Scientist: A phenylalanine stands out in this site, on a helical stretch otherwise rich in glutamates. The target is a protein containing a HicB-like antitoxin domain, and the binder is an antibody Fv.

The target sequence is: MIREFNVVIEKDSDGYFVASIPNLKGCHTQAKSLDILMVRIQEAAEICLEFENQDSPSTEFVGIQKIVVEV

The starting binder is: VH: EVQLVQSGAEVKKPGSSVKVSCKASGGSSNFLDFSWVRQAPGQGLEWMGGILDVFASTNYAQKFQGRVTITADESTSTAYMELSSLRSEDTAVYYCARPPSKRRPFGFDSWGQGTLVTVSS VL: NFMLTQPHSVSESPGKTVTISCTRSSGSIGSNYIYWYQQRPGSAPTTVIYRNTNRPSGVPDRFSGSIDSSSNSASLTISGLKTEDEADYYCQSHDLSTTLIVFGGGTKLTVL

Structure prediction before any mutation:
Amino acid sequence: MIREFNVVIEKDSDGYFVASIPNLKGCHTQAKSLDILMVRIQEAAEICLEFENQDSPSTEFVGIQKIVVEV
Amino acid sequence: EVQLVQSGAEVKKPGSSVKVSCKASGGSSNFLDFSWVRQAPGQGLEWMGGILDVFASTNYAQKFQGRVTITADESTSTAYMELSSLRSEDTAVYYCARPPSKRRPFGFDSWGQGTLVTVSS
Amino acid sequence: NFMLTQPHSVSESPGKTVTISCTRSSGSIGSNYIYWYQQRPGSAPTTVIYRNTNRPSGVPDRFSGSIDSSSNSASLTISGLKTEDEADYYCQSHDLSTTLIVFGGGTKLTVL
């Protein structure tokens, strides 16, 4: 069965790309390049899926919206 | 089969630091996962911390946070554990341990021979 | 954080069966893996059960692991006890979200 996940990618102040998967608890990694990052986040997701809680309510990805807040 | 060989026994004074090494040889060495587990005389096993390669993280048990530093050198397949501000209660055998692969990081199939660290005046 | 509680000691005669329990204080026992280690005096630990129920190569099939969700515990069962099984036994688990690893307090097995 194929599962799809959305990966959020950010760049930290040290130049690392940081990846996380919001709907997989604890699923994160980092790398110096995006190509390596995508390999590593795939590996992290495969590990995290082994521990996915069967009793937790599932969520469905609906979308990402950018909002602007004046501070 | 992976072999984990640790540095030799050490005698330290209170207030000093110790750095124990653990070299992996044989088997796969293309991941950086190492954990450190100690055992005081007559006591049980106590996890100190470890490196989780896939998660790009180094994690420490709360008891040791701020006193322990765990590092690894990929080029030599060697992990290090440094414990600072030593006190007599830190007298223990220190083991390194390793999972079978970076894909199965939460249990250990390989253990070092142990390093006795004695803290006495 | 969580704890794993084991009996301090157990004893049984050669040829009999012993069960060593490992109870998790918080979180489901079944949501993370349980590992069992054997440690003879003066030696490093060795793995006898991994990922709840699996035996490494070279571990006799008289060693078995199990999970009981109703008591939130794991068990190591050793049948056909031999004097060589006299050792300390530790359970171990983890918490994925905190990446912490926790050992049980250990159980001294005496074979009388």

Colleague: That residue is Phe51, and at the start H:Phe106, L:Tyr33, L:His94 and L:Leu96 gather around it. H: and L: mark the binder's heavy and light chains, target residues have no prefix, and numbering runs sequentially along each chain. All the structures and binding effects here are computed, not measured.

Scientist: What consequence does L:H94Y have for binding?

Colleague: Binding is predicted to become stronger. The histidine in CDR-L3 rests against Phe51, and tyrosine keeps that contact while adding a hydrogen bond to its backbone, probably thanks to its longer reach. L:Asn32 also bonds to that backbone, L:Ser31 forms a backbone-to-backbone hydrogen bond with Asn53, and H:Pro105 meets Phe51 while L:Leu96 leaves it. This mutant becomes the parent sequence, the base for further edits.

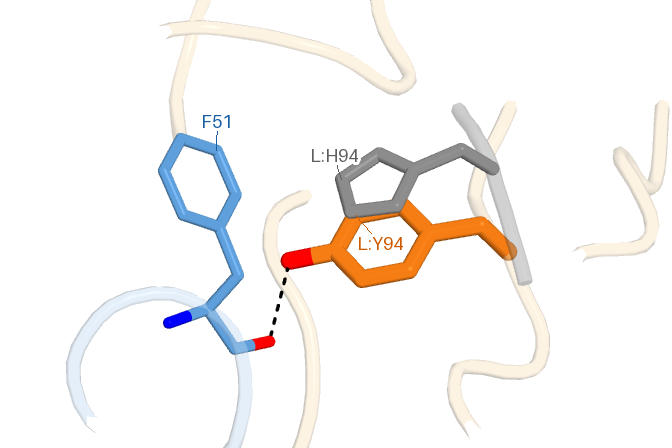
The L:H94Y edit beside Phe51, with the old side chain gray, the new one orange and the target blue. In every panel, a dashed line is a polar contact in that particular model; the description keeps to bonds found in a majority of the models.

Scientist: Suppose I say H:P105L would impair recognition of the target. True?

Colleague: True, predicted recognition is badly impaired. This CDR-H3 proline lies against Ile47 and Phe51, whereas leucine retains only Ile47. The hydrogen bonds from L:Ser31 and L:Asn32 disappear, as does the contact of L:Leu96 with Glu52. Proline's compact, rigid ring may hold the loop in a shape that lets both chains sit well.

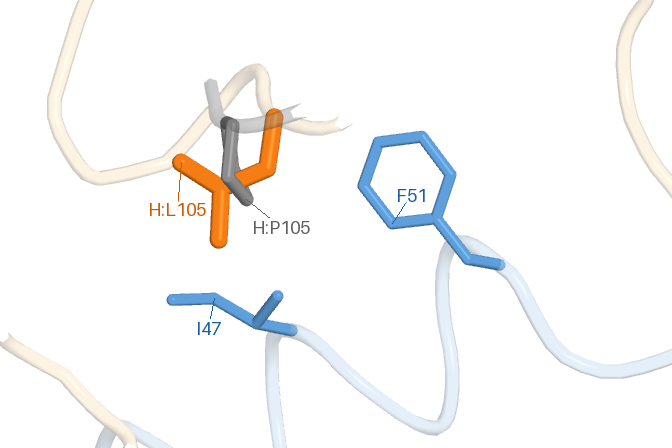
The H:P105L edit with Ile47 and Phe51.

Scientist: Rate H:F55L as positive, negative or null for affinity.

Colleague: Strongly negative, by prediction. In the parent sequence, this CDR-H2 phenylalanine touches His28 on a strand and Ala44 and Cys48 on the helix. With leucine, the binder cannot be placed reliably, so there are no new contacts to interpret. Hydrophobic character alone seems insufficient here.

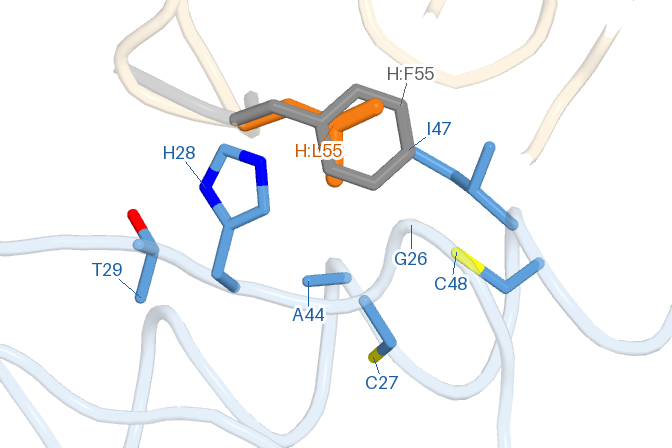
The H:F55L edit amid target residues including His28, Ala44, Ile47 and Cys48.

Scientist: H:P105F: keep or toss, binding-wise?

Colleague: Toss; modelled binding worsens sharply. Proline's fit against Ile47 and Phe51 gives way to a complex too uncertain to read. Since leucine and phenylalanine both fare poorly, I infer that this position needs proline's small size or its backbone constraint more than extra hydrophobic surface.

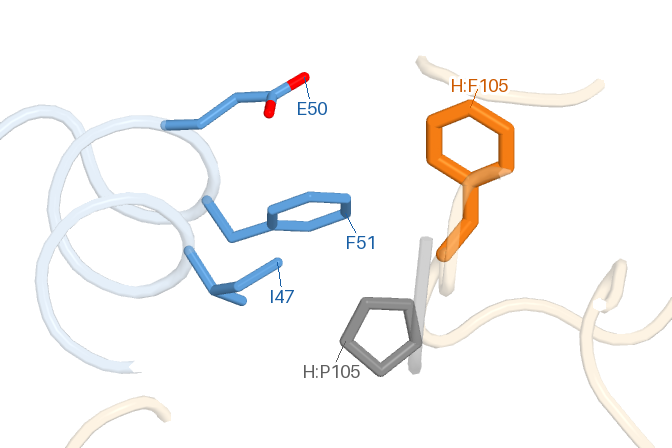
The H:P105F edit laid onto the earlier design's pose, with Ile47, Glu50 and Phe51.

Scientist: Does the H:F55Q mutant show enhanced affinity over the parent sequence?

Colleague: No, predicted affinity is greatly diminished. No dependable arrangement of the complex emerges. A flexible, polar amide is plausibly a poor substitute for a ring that covers His28, Ala44 and Cys48.

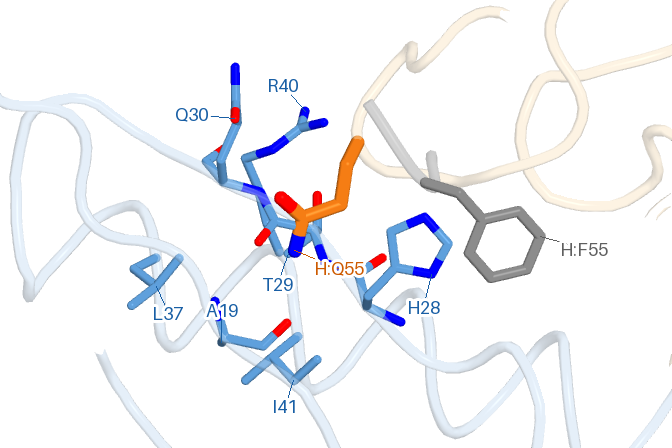
The H:F55Q edit superimposed on the earlier design's pose, with target residues including His28, Thr29, Gln30 and Arg40.

Scientist: What is the expected affinity change for L:S97W?

Colleague: A decrease is expected. Serine in CDR-L3 only grazes the loop residues Lys25 and Gly26, while tryptophan leans on Lys25. That added contact doesn't explain the loss, though so large a ring may be awkward to accommodate. Serine stays.

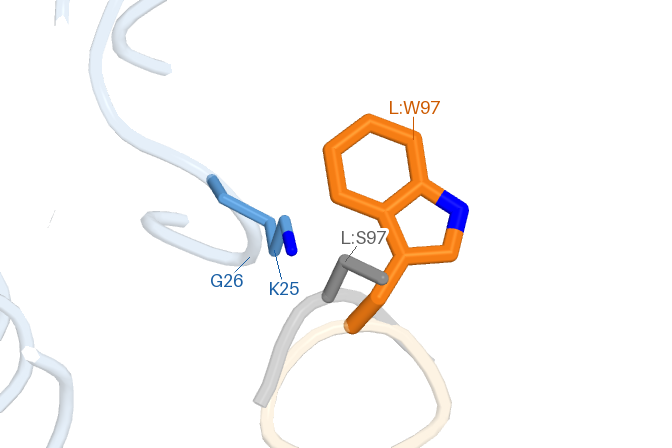
The L:S97W edit next to Lys25 and Gly26.

Scientist: What does H:F55Y do to binding?

Colleague: Predicted binding becomes much weaker. Tyrosine preserves the ring that meets His28, Ala44 and Cys48, yet the mutant has no trustworthy placement. Its hydroxyl may lack room or a polar partner. Together with leucine and glutamine, this suggests a spot that selects for both the shape and the nonpolar character of phenylalanine, which stays.

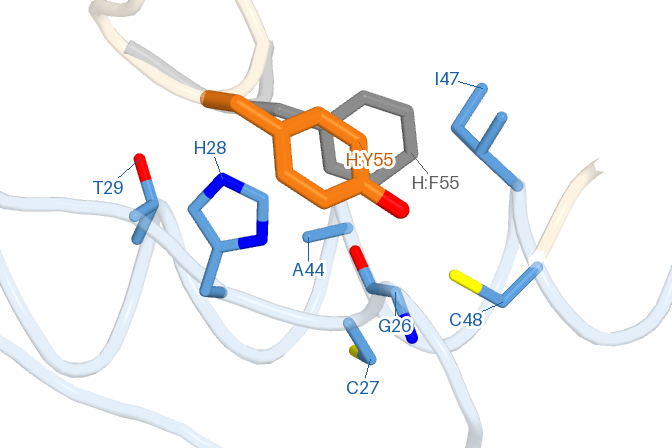
The H:F55Y edit overlaid on the earlier design's pose, with target residues including His28, Ala44, Ile47 and Cys48.

Scientist: H:R104E would impair recognition of the target. True?

Colleague: Not true; recognition is predicted to improve. The CDR-H3 arginine hardly reaches Phe51, whereas glutamate settles against it. That closer fit may help, but the contacts don't explain why a negative charge is favored beside such an acidic helix. The edit joins L:H94Y in the parent sequence.

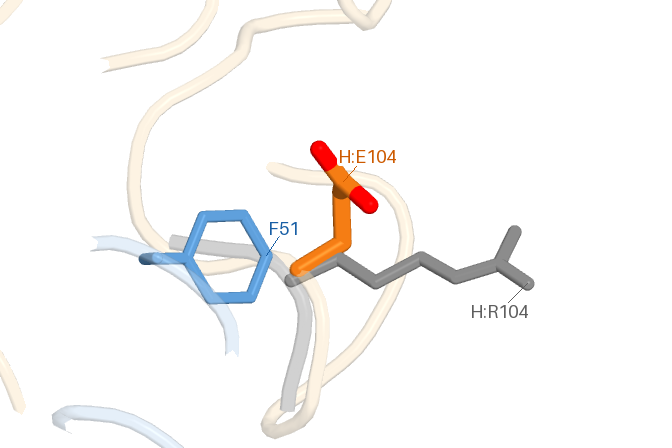
The H:R104E edit beside Phe51.

Scientist: Is L:G30T positive, negative or null for affinity?

Colleague: Null, most likely, going by the prediction. Glycine in CDR-L1 just brushes Asn53, and threonine does the same. The added side chain seems to find nothing to hold, so the parent sequence keeps glycine.

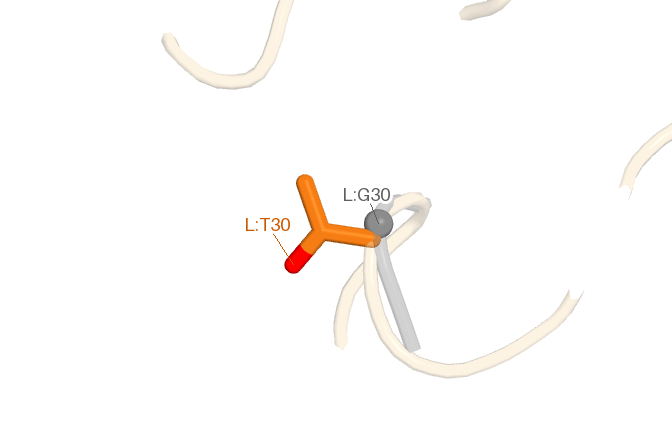
The L:G30T edit, with no target residue near enough to be drawn.

Scientist: Would you keep or toss L:Y33F?

Colleague: Either, since computed binding is about the same. Both rings lie against Phe51. The starting design has a hydrogen bond from this tyrosine to Glu50, but the parent sequence already lacks it, which may be why the hydroxyl is dispensable. L:Ser97 also loses contact with Lys25, at no evident cost. Tyrosine is carried forward.

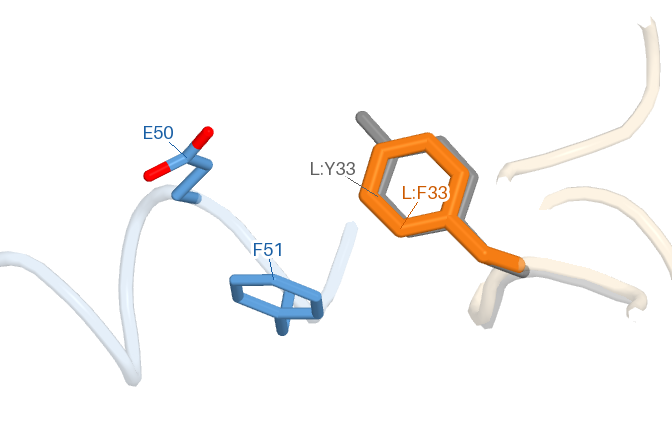
The L:Y33F edit with Glu50 and Phe51.

Scientist: Does H:V54F enhance affinity over the parent sequence?

Colleague: No, modelled affinity falls steeply. Valine in CDR-H2 nestles against Glu43 and Ala44 and has a backbone hydrogen bond with Thr29. Phenylalanine keeps that bond and the Glu43 contact but trades Ala44 for Ile47. Alanine's tiny side chain probably leaves a hollow that suits valine and cannot take a ring, so valine stays.

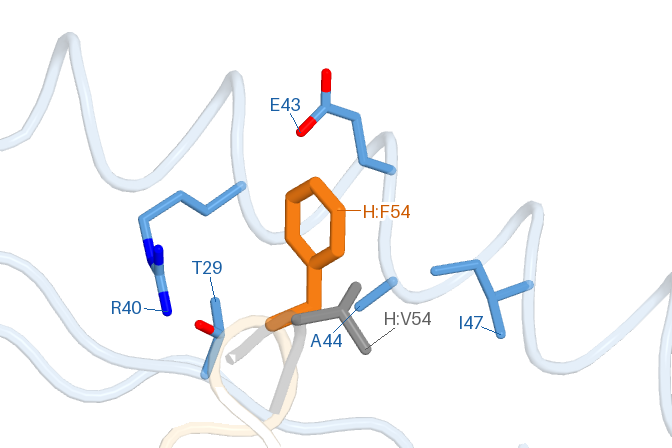
The H:V54F edit among Thr29, Arg40, Glu43, Ala44 and Ile47.

Scientist: What affinity change is expected for L:T99H?

Colleague: A predicted increase. Threonine in CDR-L3 has no consistent contact with the target. Histidine hydrogen-bonds to the backbone of Gly26 and rests against Gly26 and His28. Glycine leaves its backbone accessible, which plausibly suits a flat, polar ring with more reach than threonine. Elsewhere, H:Val54 gains contact with Ile47, H:Phe55 stops packing against His28, and L:Asn32 loses its bond to Phe51. This edit enters the parent sequence.

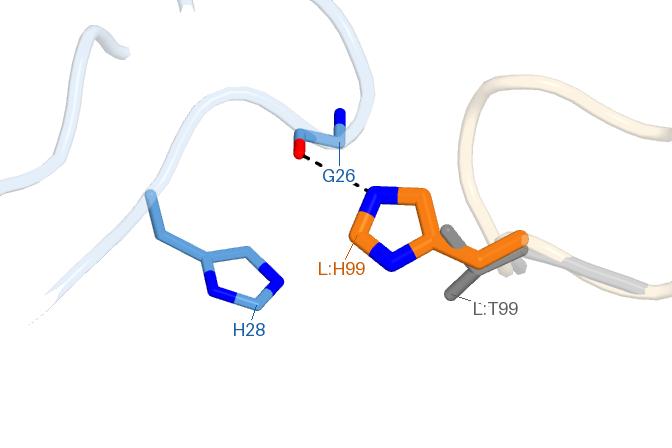
The L:T99H edit beside Gly26 and His28.

Scientist: What consequence does H:R103K have?

Colleague: Essentially none for predicted binding. The CDR-H3 arginine forms a salt bridge with Glu46 and lies along Ile47, while lysine only skims Ile47 and Phe51. That salt bridge apparently contributes little, as is common for charge pairs exposed to water. The parent sequence retains arginine.

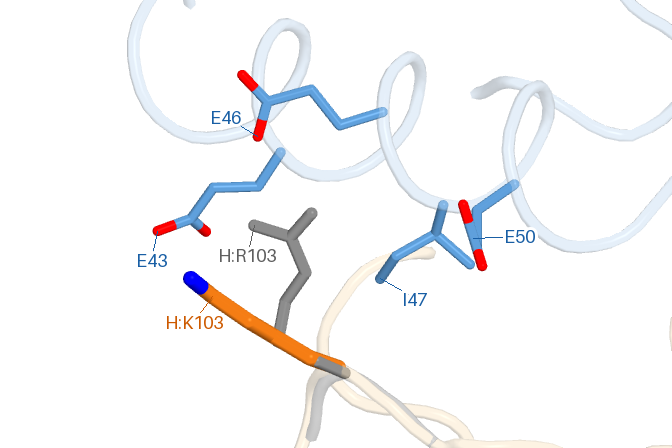
The H:R103K edit with Glu43, Glu46, Ile47 and Glu50.

Scientist: Is it true that L:G30S would impair recognition?

Colleague: Not true; modelled recognition stays steady. Glycine is at the fringe of Asn53 and Gln54, and the serine mutant gains a backbone hydrogen bond with Asn53. A bond at the rim may merely replace one to water, and threonine's similar result suggests a tolerant position. Glycine remains.

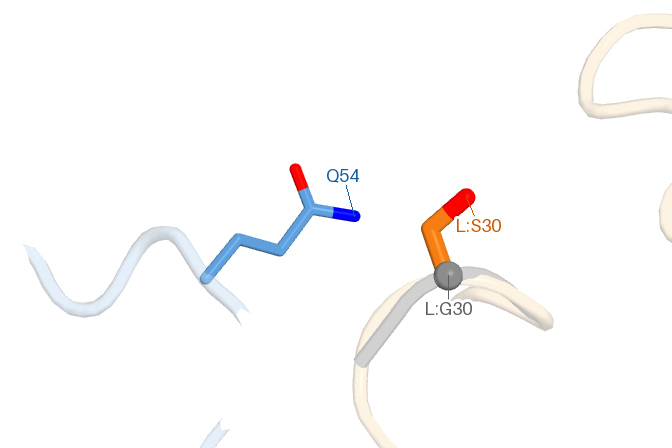
The L:G30S edit near Gln54.

Scientist: How do you rate H:F31R for affinity: positive, negative or null?

Colleague: Most likely null, as computed. Neither phenylalanine nor arginine at this CDR-H1 position makes lasting contact with the target, which probably explains why such different chemistry matters so little. The edit is not adopted.

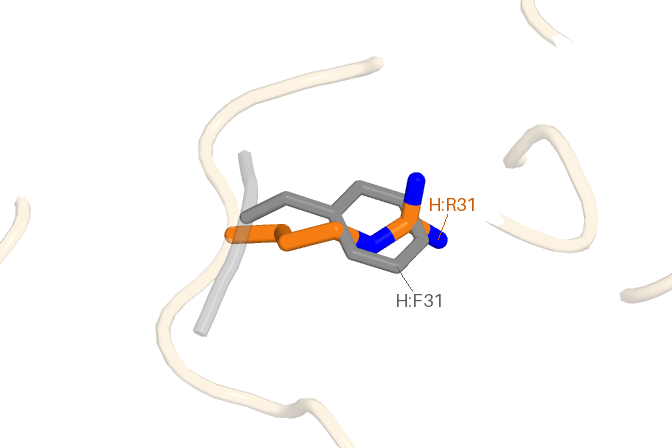
The H:F31R edit, with no target residue close enough to show.

Scientist: Which design comes out best overall?

Colleague: The one with L:H94Y + H:R104E + L:T99H. It is predicted to bind far better than the start, and its interface is modelled with confidence.

Its sequence is: VH: EVQLVQSGAEVKKPGSSVKVSCKASGGSSNFLDFSWVRQAPGQGLEWMGGILDVFASTNYAQKFQGRVTITADESTSTAYMELSSLRSEDTAVYYCARPPSKREPFGFDSWGQGTLVTVSS VL: NFMLTQPHSVSESPGKTVTISCTRSSGSIGSNYIYWYQQRPGSAPTTVIYRNTNRPSGVPDRFSGSIDSSSNSASLTISGLKTEDEADYYCQSYDLSTHLIVFGGGTKLTVL

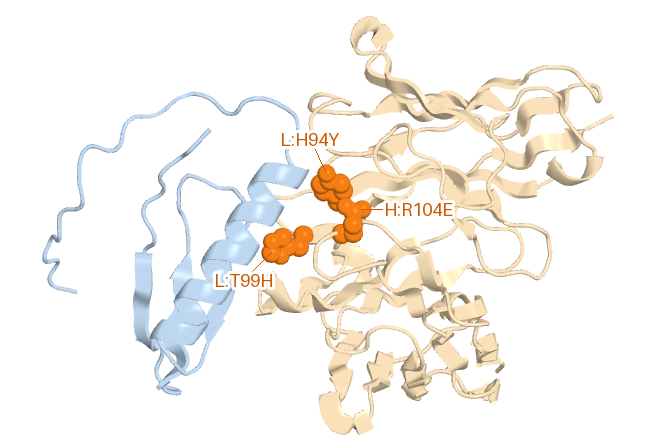
The whole final complex, with the target pale blue, the binder pale orange and the side chains that differ from the start as orange spheres.

Scientist: So what does this target want from a binder?

Colleague: The predictions favor a closely fitted nonpolar cover for Ala44, Ile47, Cys48 and Phe51. That means compact H:Val54, the plain aromatic ring of H:Phe55 and small, rigid H:Pro105. Around Phe51 they favor L:Tyr94, which both packs and bonds to the backbone, with either tyrosine or phenylalanine at L:33. Glutamate is preferred to arginine at H:104, although it ends up near the like charge of Glu50. At Gly26 and His28 they favor L:His99, another ring able to bond to the target's backbone.

Salt bridges flank this core, from H:Asp53 to Arg40, H:Lys102 to Glu43, L:Arg51 to Glu50 and H:Arg103 to Glu46. Only the last is probed by an edit, and it appears dispensable. The edits at L:30 and H:31 likewise make little difference. What the predictions advise against is extra bulk at H:54, H:105 or L:97, and replacing H:Phe55, even with something as similar as tyrosine.